Mutations in a nanobody designed against a YgjP-like metallopeptidase domain

The target is a bacterial protein containing a YgjP-like metallopeptidase domain, and the sequence used may be only one domain of it. The site is a largely helical surface with a neighboring loop.

Target sequence: MSNKEFKDRVLSWAKIINVNPKEIQIRKMKRKWASCSSNGRLSFNEELLCQSLEFIDYVIVHELLHLRYPTHNKMFKLMLDIYLKEAEKIK

Starting nanobody sequence: QVQLQESGGGLVQPGGSLRLSCAASGSDIDYYNMGWYRQAPGKQREQVATIHLKSYLSYADSVKGRFTISRDNAKNTVYLQMNSLKPEDTAVYYCNAWDSDSLDLSGESWGQGTQVTVSS

Computed backbone of the complex, before any changes:
């Protein structure tokens, strides 16, 4: 997957989830798949682009949800499950 | 920390089947994203299959329709059922676990690996 295709996919998910990331970065990351800054910048490991689409969507949805739910509480986990089931339908 | 022990590897003819097991100890697998990776000689380690949360599955395109990841919480074990094996599936297969609440891999665990060889 190219950087452009990946960023377009993040923005598509952002529209579905109804969040607005301030910035999307693809960079070399050590021992992380992604991170979300307090000001809404999402960073993704460049190695993620070589993974399966299902894994890519898992990481994208996980990080986008942090723009609304800062911690891994019950609501975060519930919403993650709901959106990942939507990903299976969109295929 | 969770400790992982793979088993079930071996030598099999093309078209054959194997079932790999990854027994976990020291913690409950419910707290982890679990997966199988493989590394062939001279190649980088690649994703084979992962199970996220309770039931969100990912498969490499090269194994879709042939391999199935599953888990048995009562036995604290993850399985990889490998059907229609090809010589290209020859590799050391590794079990991996990382915290289901985080995308930070600093606390991830790996098994020692089990050899799968597919040859005529």

All structures and binding effects are computed predictions, not measurements. Numbering is sequential along each chain and follows no antibody scheme.

At the start, the nanobody's CDR2 lies against target E54, F55, Y58, L80 and L84. Its CDR3 reaches target V59, H62, E63, H72 and K77 and runs beside the basic loop at target R31–W33. Mutations are always in the binder. Each variant is made from and compared with the parent, the best design so far, and its mutations are dropped unless it becomes the new parent.

(1) S58Y/L103R. Binder S58 in CDR2 contacts target F55 and hydrogen-bonds to its backbone. Binder L103 in CDR3 packs against target V59, H62 and E63 and pairs backbone to backbone with target W33. With S58Y/L103R in place, predicted binding is weaker than for the parent. No reliable pose emerges. Either larger side chain could crowd the interface, and arginine also brings charge into a partly nonpolar pocket.

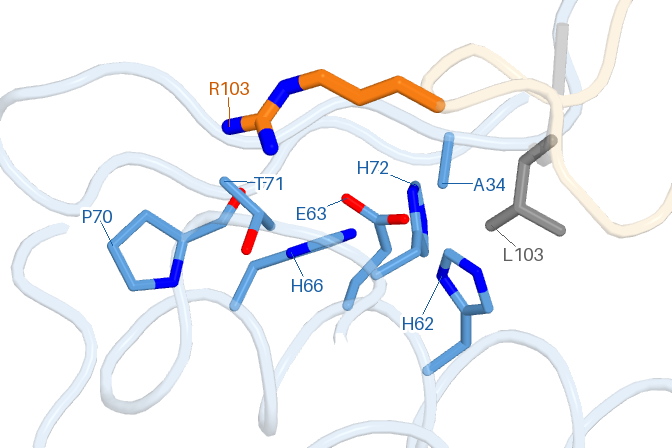
L103R laid onto the parent's pose near target H62, E63 and H66, with the old side chain gray, the new one orange and target residues blue. The close-ups each come from a single predicted structure, whose polar contacts are dashed; the discussion ignores those that don't recur across predictions.

(2) Y56H/L103F. Binder Y56 in CDR2 lies against target E54, Y58 and L84 and hydrogen-bonds to the E54 backbone, while binder L103 occupies the pocket at target V59, H62 and E63. Taken together, these mutations are predicted to disfavor binding. The binder's placement becomes uncertain. Histidine offers less packing surface than tyrosine, and phenylalanine may fit the pocket poorly, but the effects cannot be separated.

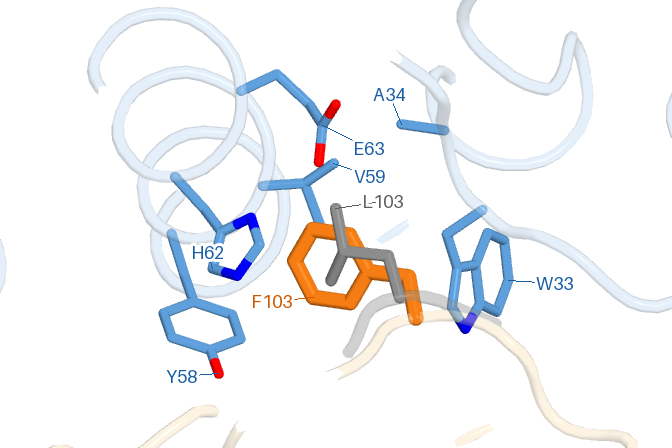
L103F with target W33, V59, H62 and E63.

(3) S106D. Binder S106 in CDR3 only grazes target R31. The computed binding outcome, relative to the parent, is a loss. The model settles on no dependable pose. An aspartate near an arginine might seem favorable, and the contacts do not explain the result.

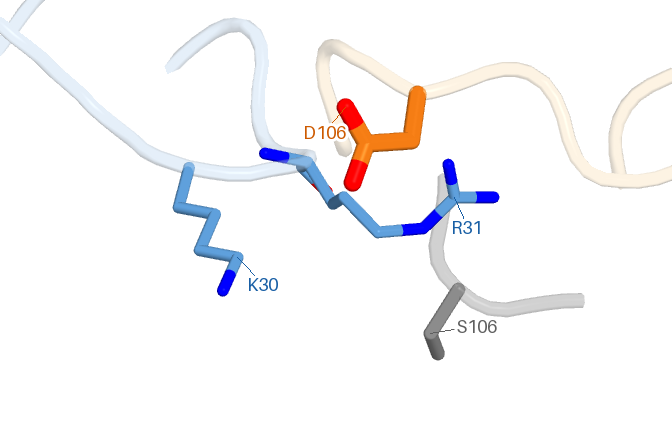
S106D laid onto the parent's pose beside target K30 and R31.

(4) K54S/L105K. Binder K54 in CDR2 has no persistent target contact. Binder L105 in CDR3 rests on target R31 and W33 and hydrogen-bonds to R31 through its backbone. With K54S/L105K in place, predicted binding is far stronger, and this variant becomes the parent. Binder S54 makes no lasting contact either. Binder K105 keeps the backbone pairing, packs along target R31, K32 and W33, and forms a salt bridge with target E47. The pose shifts, and binder H52 replaces binder N33 as hydrogen-bond partner of target Y58. Lysine plausibly suits this spot because its hydrocarbon stem packs like leucine while its amine reaches an acid, although K54S may share the credit.

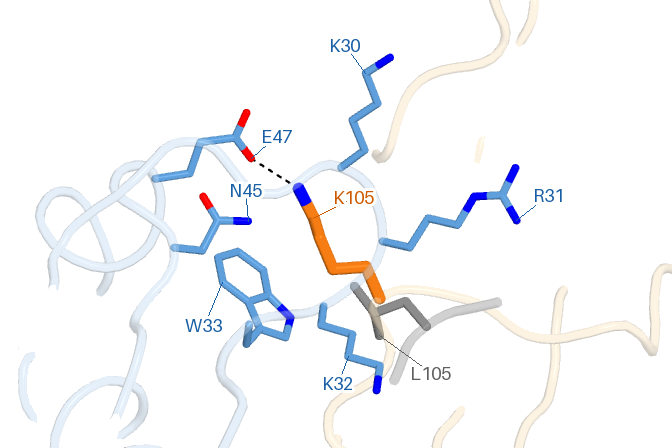
L105K with target R31, K32, W33 and E47.

(5) S55R. Binder S55 in CDR2 does not consistently touch the target. Taken on its own, S55R appears binding-neutral in the prediction. Binder R55 forms salt bridges with target E54 and E88, while binder S58 loses a hydrogen bond to target Q51. The new charge pairs may only repay the cost of desolvating and ordering a flexible side chain.

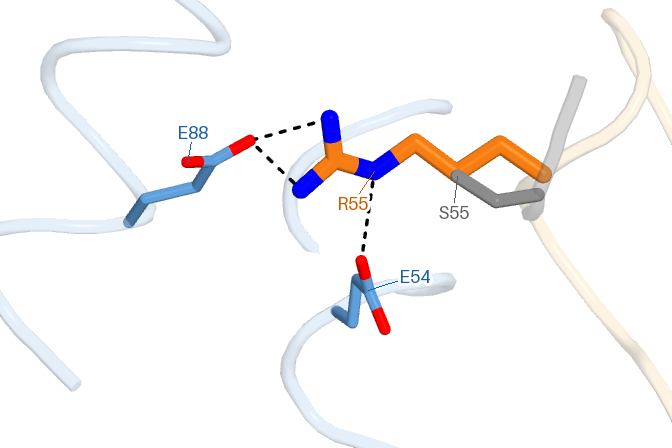
S55R with target E54 and E88.

(6) H52F. Binder H52 in CDR2 packs against target F55 and Y58 and hydrogen-bonds to the latter. The predicted binding outcome, against the parent, is a large loss. The variant cannot be placed with confidence. Phenylalanine keeps a ring but cannot make the hydrogen bond, which may matter in this parent's arrangement of CDR2.

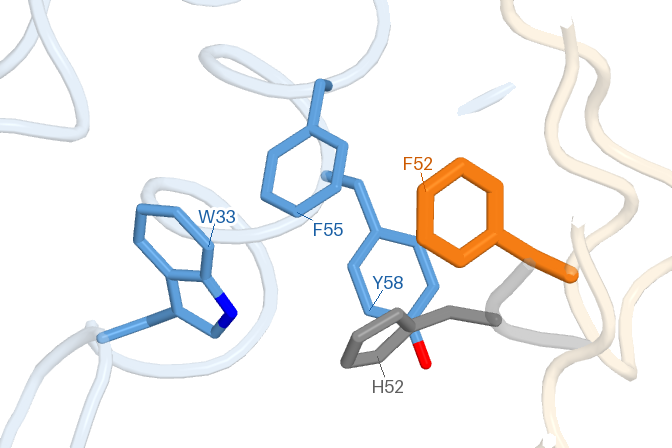
H52F with target W33, F55 and Y58.

(7) S58D/L103I. Binder S58 hydrogen-bonds to target Q51 and touches target F55. Binder L103 sits among target Y58, V59, H62 and E63. With S58D/L103I in place, modelled binding is far weaker than for the parent. No trustworthy pose results. Aspartate adds negative charge near an acidic helix, and isoleucine branches closer to the backbone than leucine does; either could be responsible.

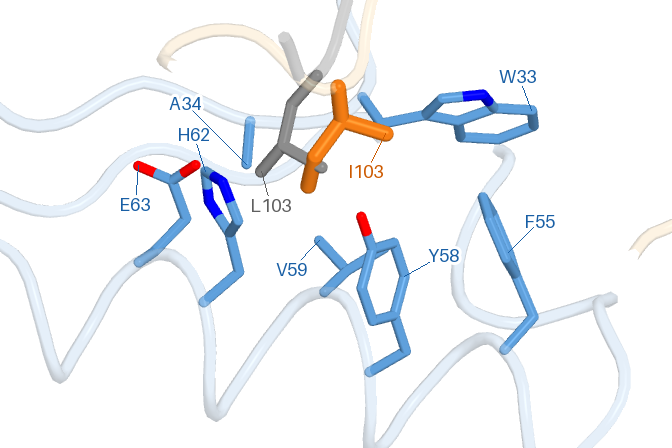
L103I with target W33, Y58, V59, H62 and E63.

(8) H52F/L57Y. Binder H52 contacts target F55 and Y58 as before, and binder L57 in CDR2 just brushes target S52 and F55. Taken together, the mutations are predicted to favor binding, and both pass into the new parent. In a shifted pose, binder F52 packs against target E54, F55 and Y58, and the backbone of binder Y57 hydrogen-bonds to target E88 and K91. In CDR1, binder N33 regains its hydrogen bond to target Y58, and binder Y31 meets target K77. Since H52F alone is unfavorable, L57Y seems to permit an arrangement that accommodates phenylalanine, with N33 taking over histidine's polar role.

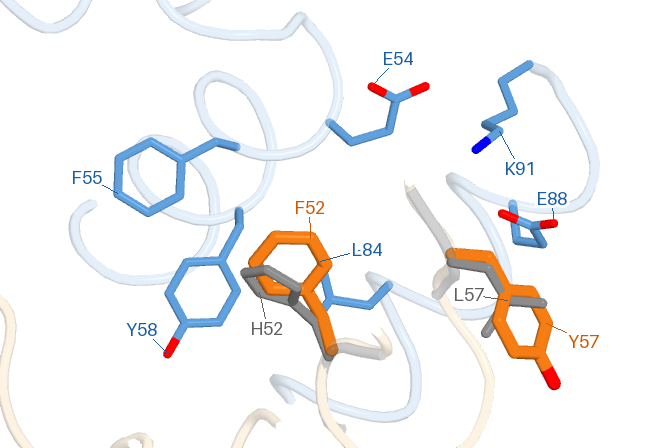
H52F/L57Y, with the old binder laid onto the new pose, near target F55, Y58, E88 and K91.

(9) S55R. In the current parent, binder S55 lightly touches target D81, K85 and E88. The computed binding outcome, with this parent as the comparison, is a loss. Binder R55 forms a salt bridge with target E88, but the pose moves, separating binder Y31 from target K77 and binder N33 from target Y58. The charge pair apparently does not make up for those CDR1 contacts.

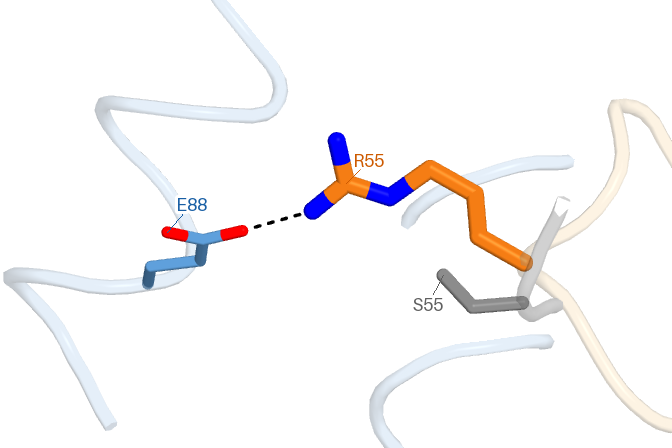
S55R near target E88, with the old binder laid onto the new pose.

(10) F52Q/S55R. Binder F52 lies on target E54, F55 and Y58, and binder S55 skims target D81, K85 and E88. With F52Q/S55R in place, predicted binding is far weaker than for the parent. Binder Q52 hydrogen-bonds to target W33 and Y58, and binder R55 pairs with target E54 and E88, yet the pose shifts and the same CDR1 contacts are lost. The drop exceeds that for S55R alone, suggesting that glutamine's hydrogen bonds are a poor exchange for an aromatic ring here.

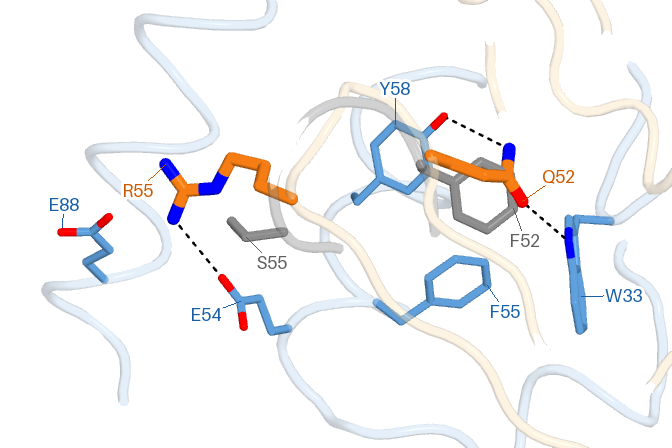
F52Q/S55R, with the old binder laid onto the new pose, near target W33, E54, Y58 and E88.

(11) E108Y. Binder E108 in CDR3, originally paired with target R31, has no stable contact in this parent. Taken on its own, E108Y is predicted to favor binding, and it is carried forward. Binder Y108 makes only glancing contact with target W33 and F55, while the backbone of binder S100 gains a hydrogen bond to target Y58. The benefit may be indirect, through better seating of CDR3 or removal of an unpaired charge.

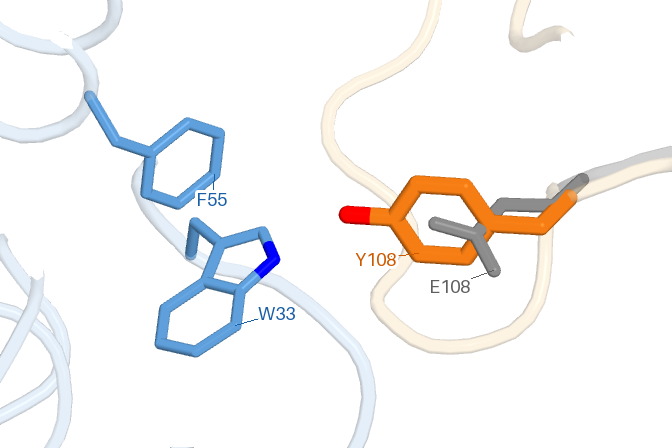
E108Y with target W33 and F55.

(12) Y31L/K105M. Binder Y31 packs against target K77, and binder K105 runs along target R31–W33 to pair with target E47. The modelled binding outcome, relative to the parent, is a loss. Binder L31 still touches target K77, and binder M105 retains the loop packing and backbone pairing but lacks the salt bridge. This points to the value of lysine's charge, though losing the tyrosine ring could also contribute.

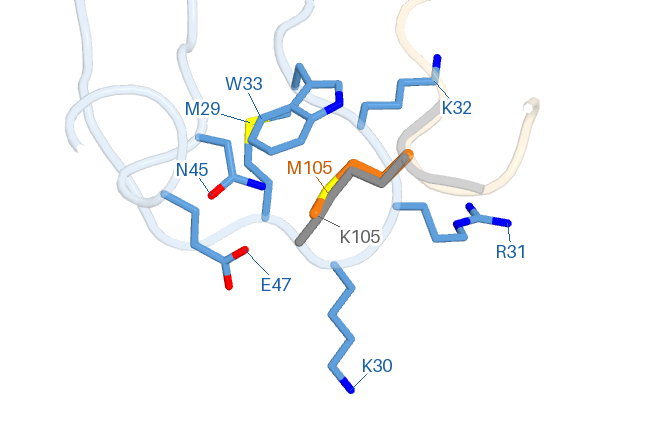
K105M with target R31, K32, W33 and E47.

(13) S54K/Y57L. Binder S54 now hydrogen-bonds to target D81 through both side chain and backbone, and the backbone of binder Y57 bonds to target E88 and K91. With both reverted to their starting residues, predicted binding is about the same as for the parent, which is retained. Binder K54 merely packs against target D81, while binder L57 keeps the backbone bonds, which need no particular side chain. Unless the two effects cancel, neither serine nor tyrosine is essential at this stage.

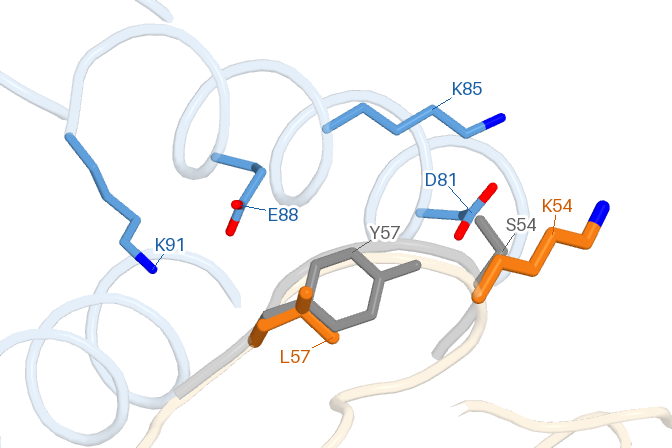
S54K/Y57L with target D81, K85, E88 and K91.

(14) F52M/K105Q. Binder F52 covers target E54, F55 and Y58, and binder K105 contacts target R31–W33 and E47. Taken together, the mutations are predicted to disfavor binding strongly. Binder M52 keeps target F55 and Y58 but loses E54. Binder Q105 loses both target K32 and the E47 salt bridge, and CDR1 packing also thins. Side chains of roughly similar size evidently cannot stand in for the ring and the charge together.

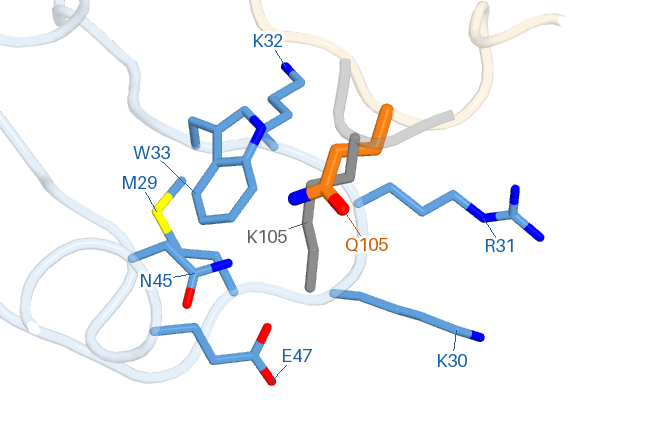
K105Q with target R31, K32, W33 and E47.

(15) F52D/K105D. Binder F52 again starts on target E54, F55 and Y58, and binder K105 on the target loop and E47. The predicted binding outcome, against the parent, is a large loss. No convincing pose is found. Each aspartate would sit near a target glutamate, E54 or E47, with little packing surface, so repulsion and lost contact are both plausible causes.

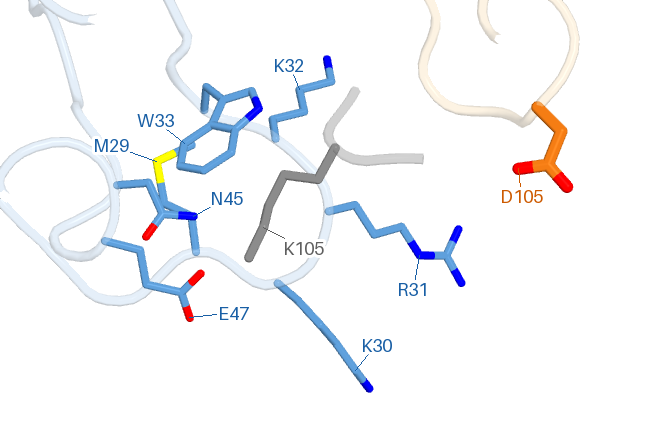
K105D laid onto the parent's pose near target R31, K32, W33 and E47.

(16) Y57Q/S58H. The backbone of binder Y57 bonds to target E88 and K91, and binder S58 touches and hydrogen-bonds to target E54. With Y57Q/S58H in place, computed binding is far weaker than for the parent. Binder Q57 has no lasting contact, binder H58 lies against target E88, and binder F52 leaves target F55 and Y58. Framework residue Y37 of the binder instead meets target S52 and E54. Either mutation may unseat CDR2 from its aromatic patch.

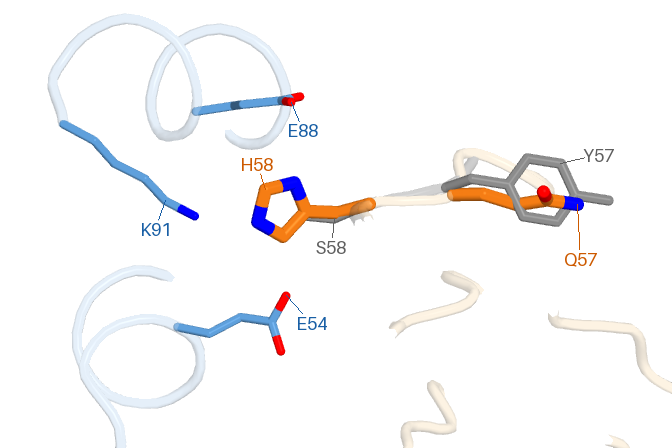
Y57Q/S58H, with the old binder laid onto the new pose, near target E54, E88 and K91.

(17) L103N. Binder L103 packs against target A34, V59, H62 and E63 and pairs with the target W33 backbone. Taken on its own, L103N is predicted to disfavor binding strongly. The pose is no longer well defined. Asparagine resembles leucine in shape but is polar, so this pocket probably depends on nonpolar packing.

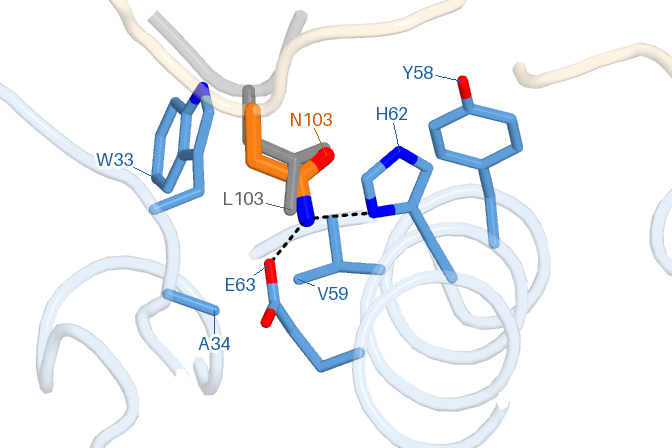
L103N with target W33, A34, V59, H62 and E63.

The best design overall is variant 11, which carries H52F/K54S/L57Y/L105K/E108Y. Its interface is modelled with confidence, and its predicted binding is far stronger than that of the starting nanobody.

Final nanobody sequence: QVQLQESGGGLVQPGGSLRLSCAASGSDIDYYNMGWYRQAPGKQREQVATIFLSSYYSYADSVKGRFTISRDNAKNTVYLQMNSLKPEDTAVYYCNAWDSDSLDKSGYSWGQGTQVTVSS

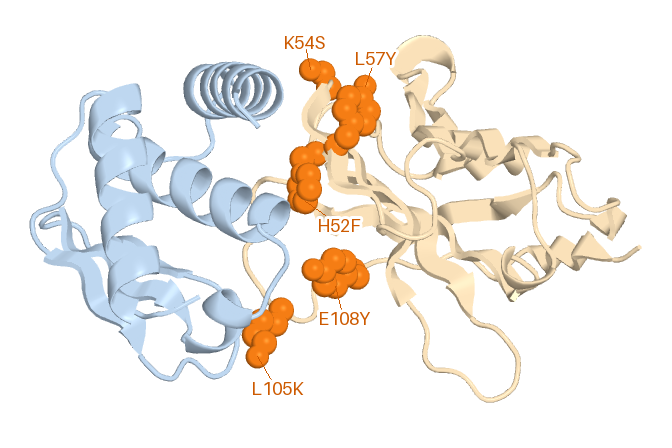
The whole final complex, with the target pale blue, the binder pale orange and side chains that differ from the start as orange spheres.

The predictions favor a CDR3 that pairs backbone to backbone with target R31 and W33. Binder position 103 is best served by leucine, in the pocket at target A34, V59, H62 and E63; every replacement fares worse, though only asparagine is tested alone. At binder 105 they favor lysine, long enough to lie along the loop and charged to meet target E47, although this position is never changed in isolation. Binder D101 pairs with target K77, and tyrosine is preferred to glutamate at binder 108.

In CDR2, the predictions favor an aromatic ring at binder 52 against target F55 and Y58, with a hydrogen-bond partner for that tyrosine supplied by binder H52 or N33. Phenylalanine helps only when introduced with L57Y. Binder L53 and Y56 provide packing around target L84, and a small serine at binder 58 is kept throughout. Binder 54 and 57 appear more tolerant once the pose is established.

The predictions weigh against a polar residue at binder 103, aspartate at binder 106, and variants that give up the ring at 52 or the lysine at 105. Arginine at binder 55 brings no predicted gain despite its salt bridges, so added charge pairs should not come at the expense of the contacts at target Y58 and K77.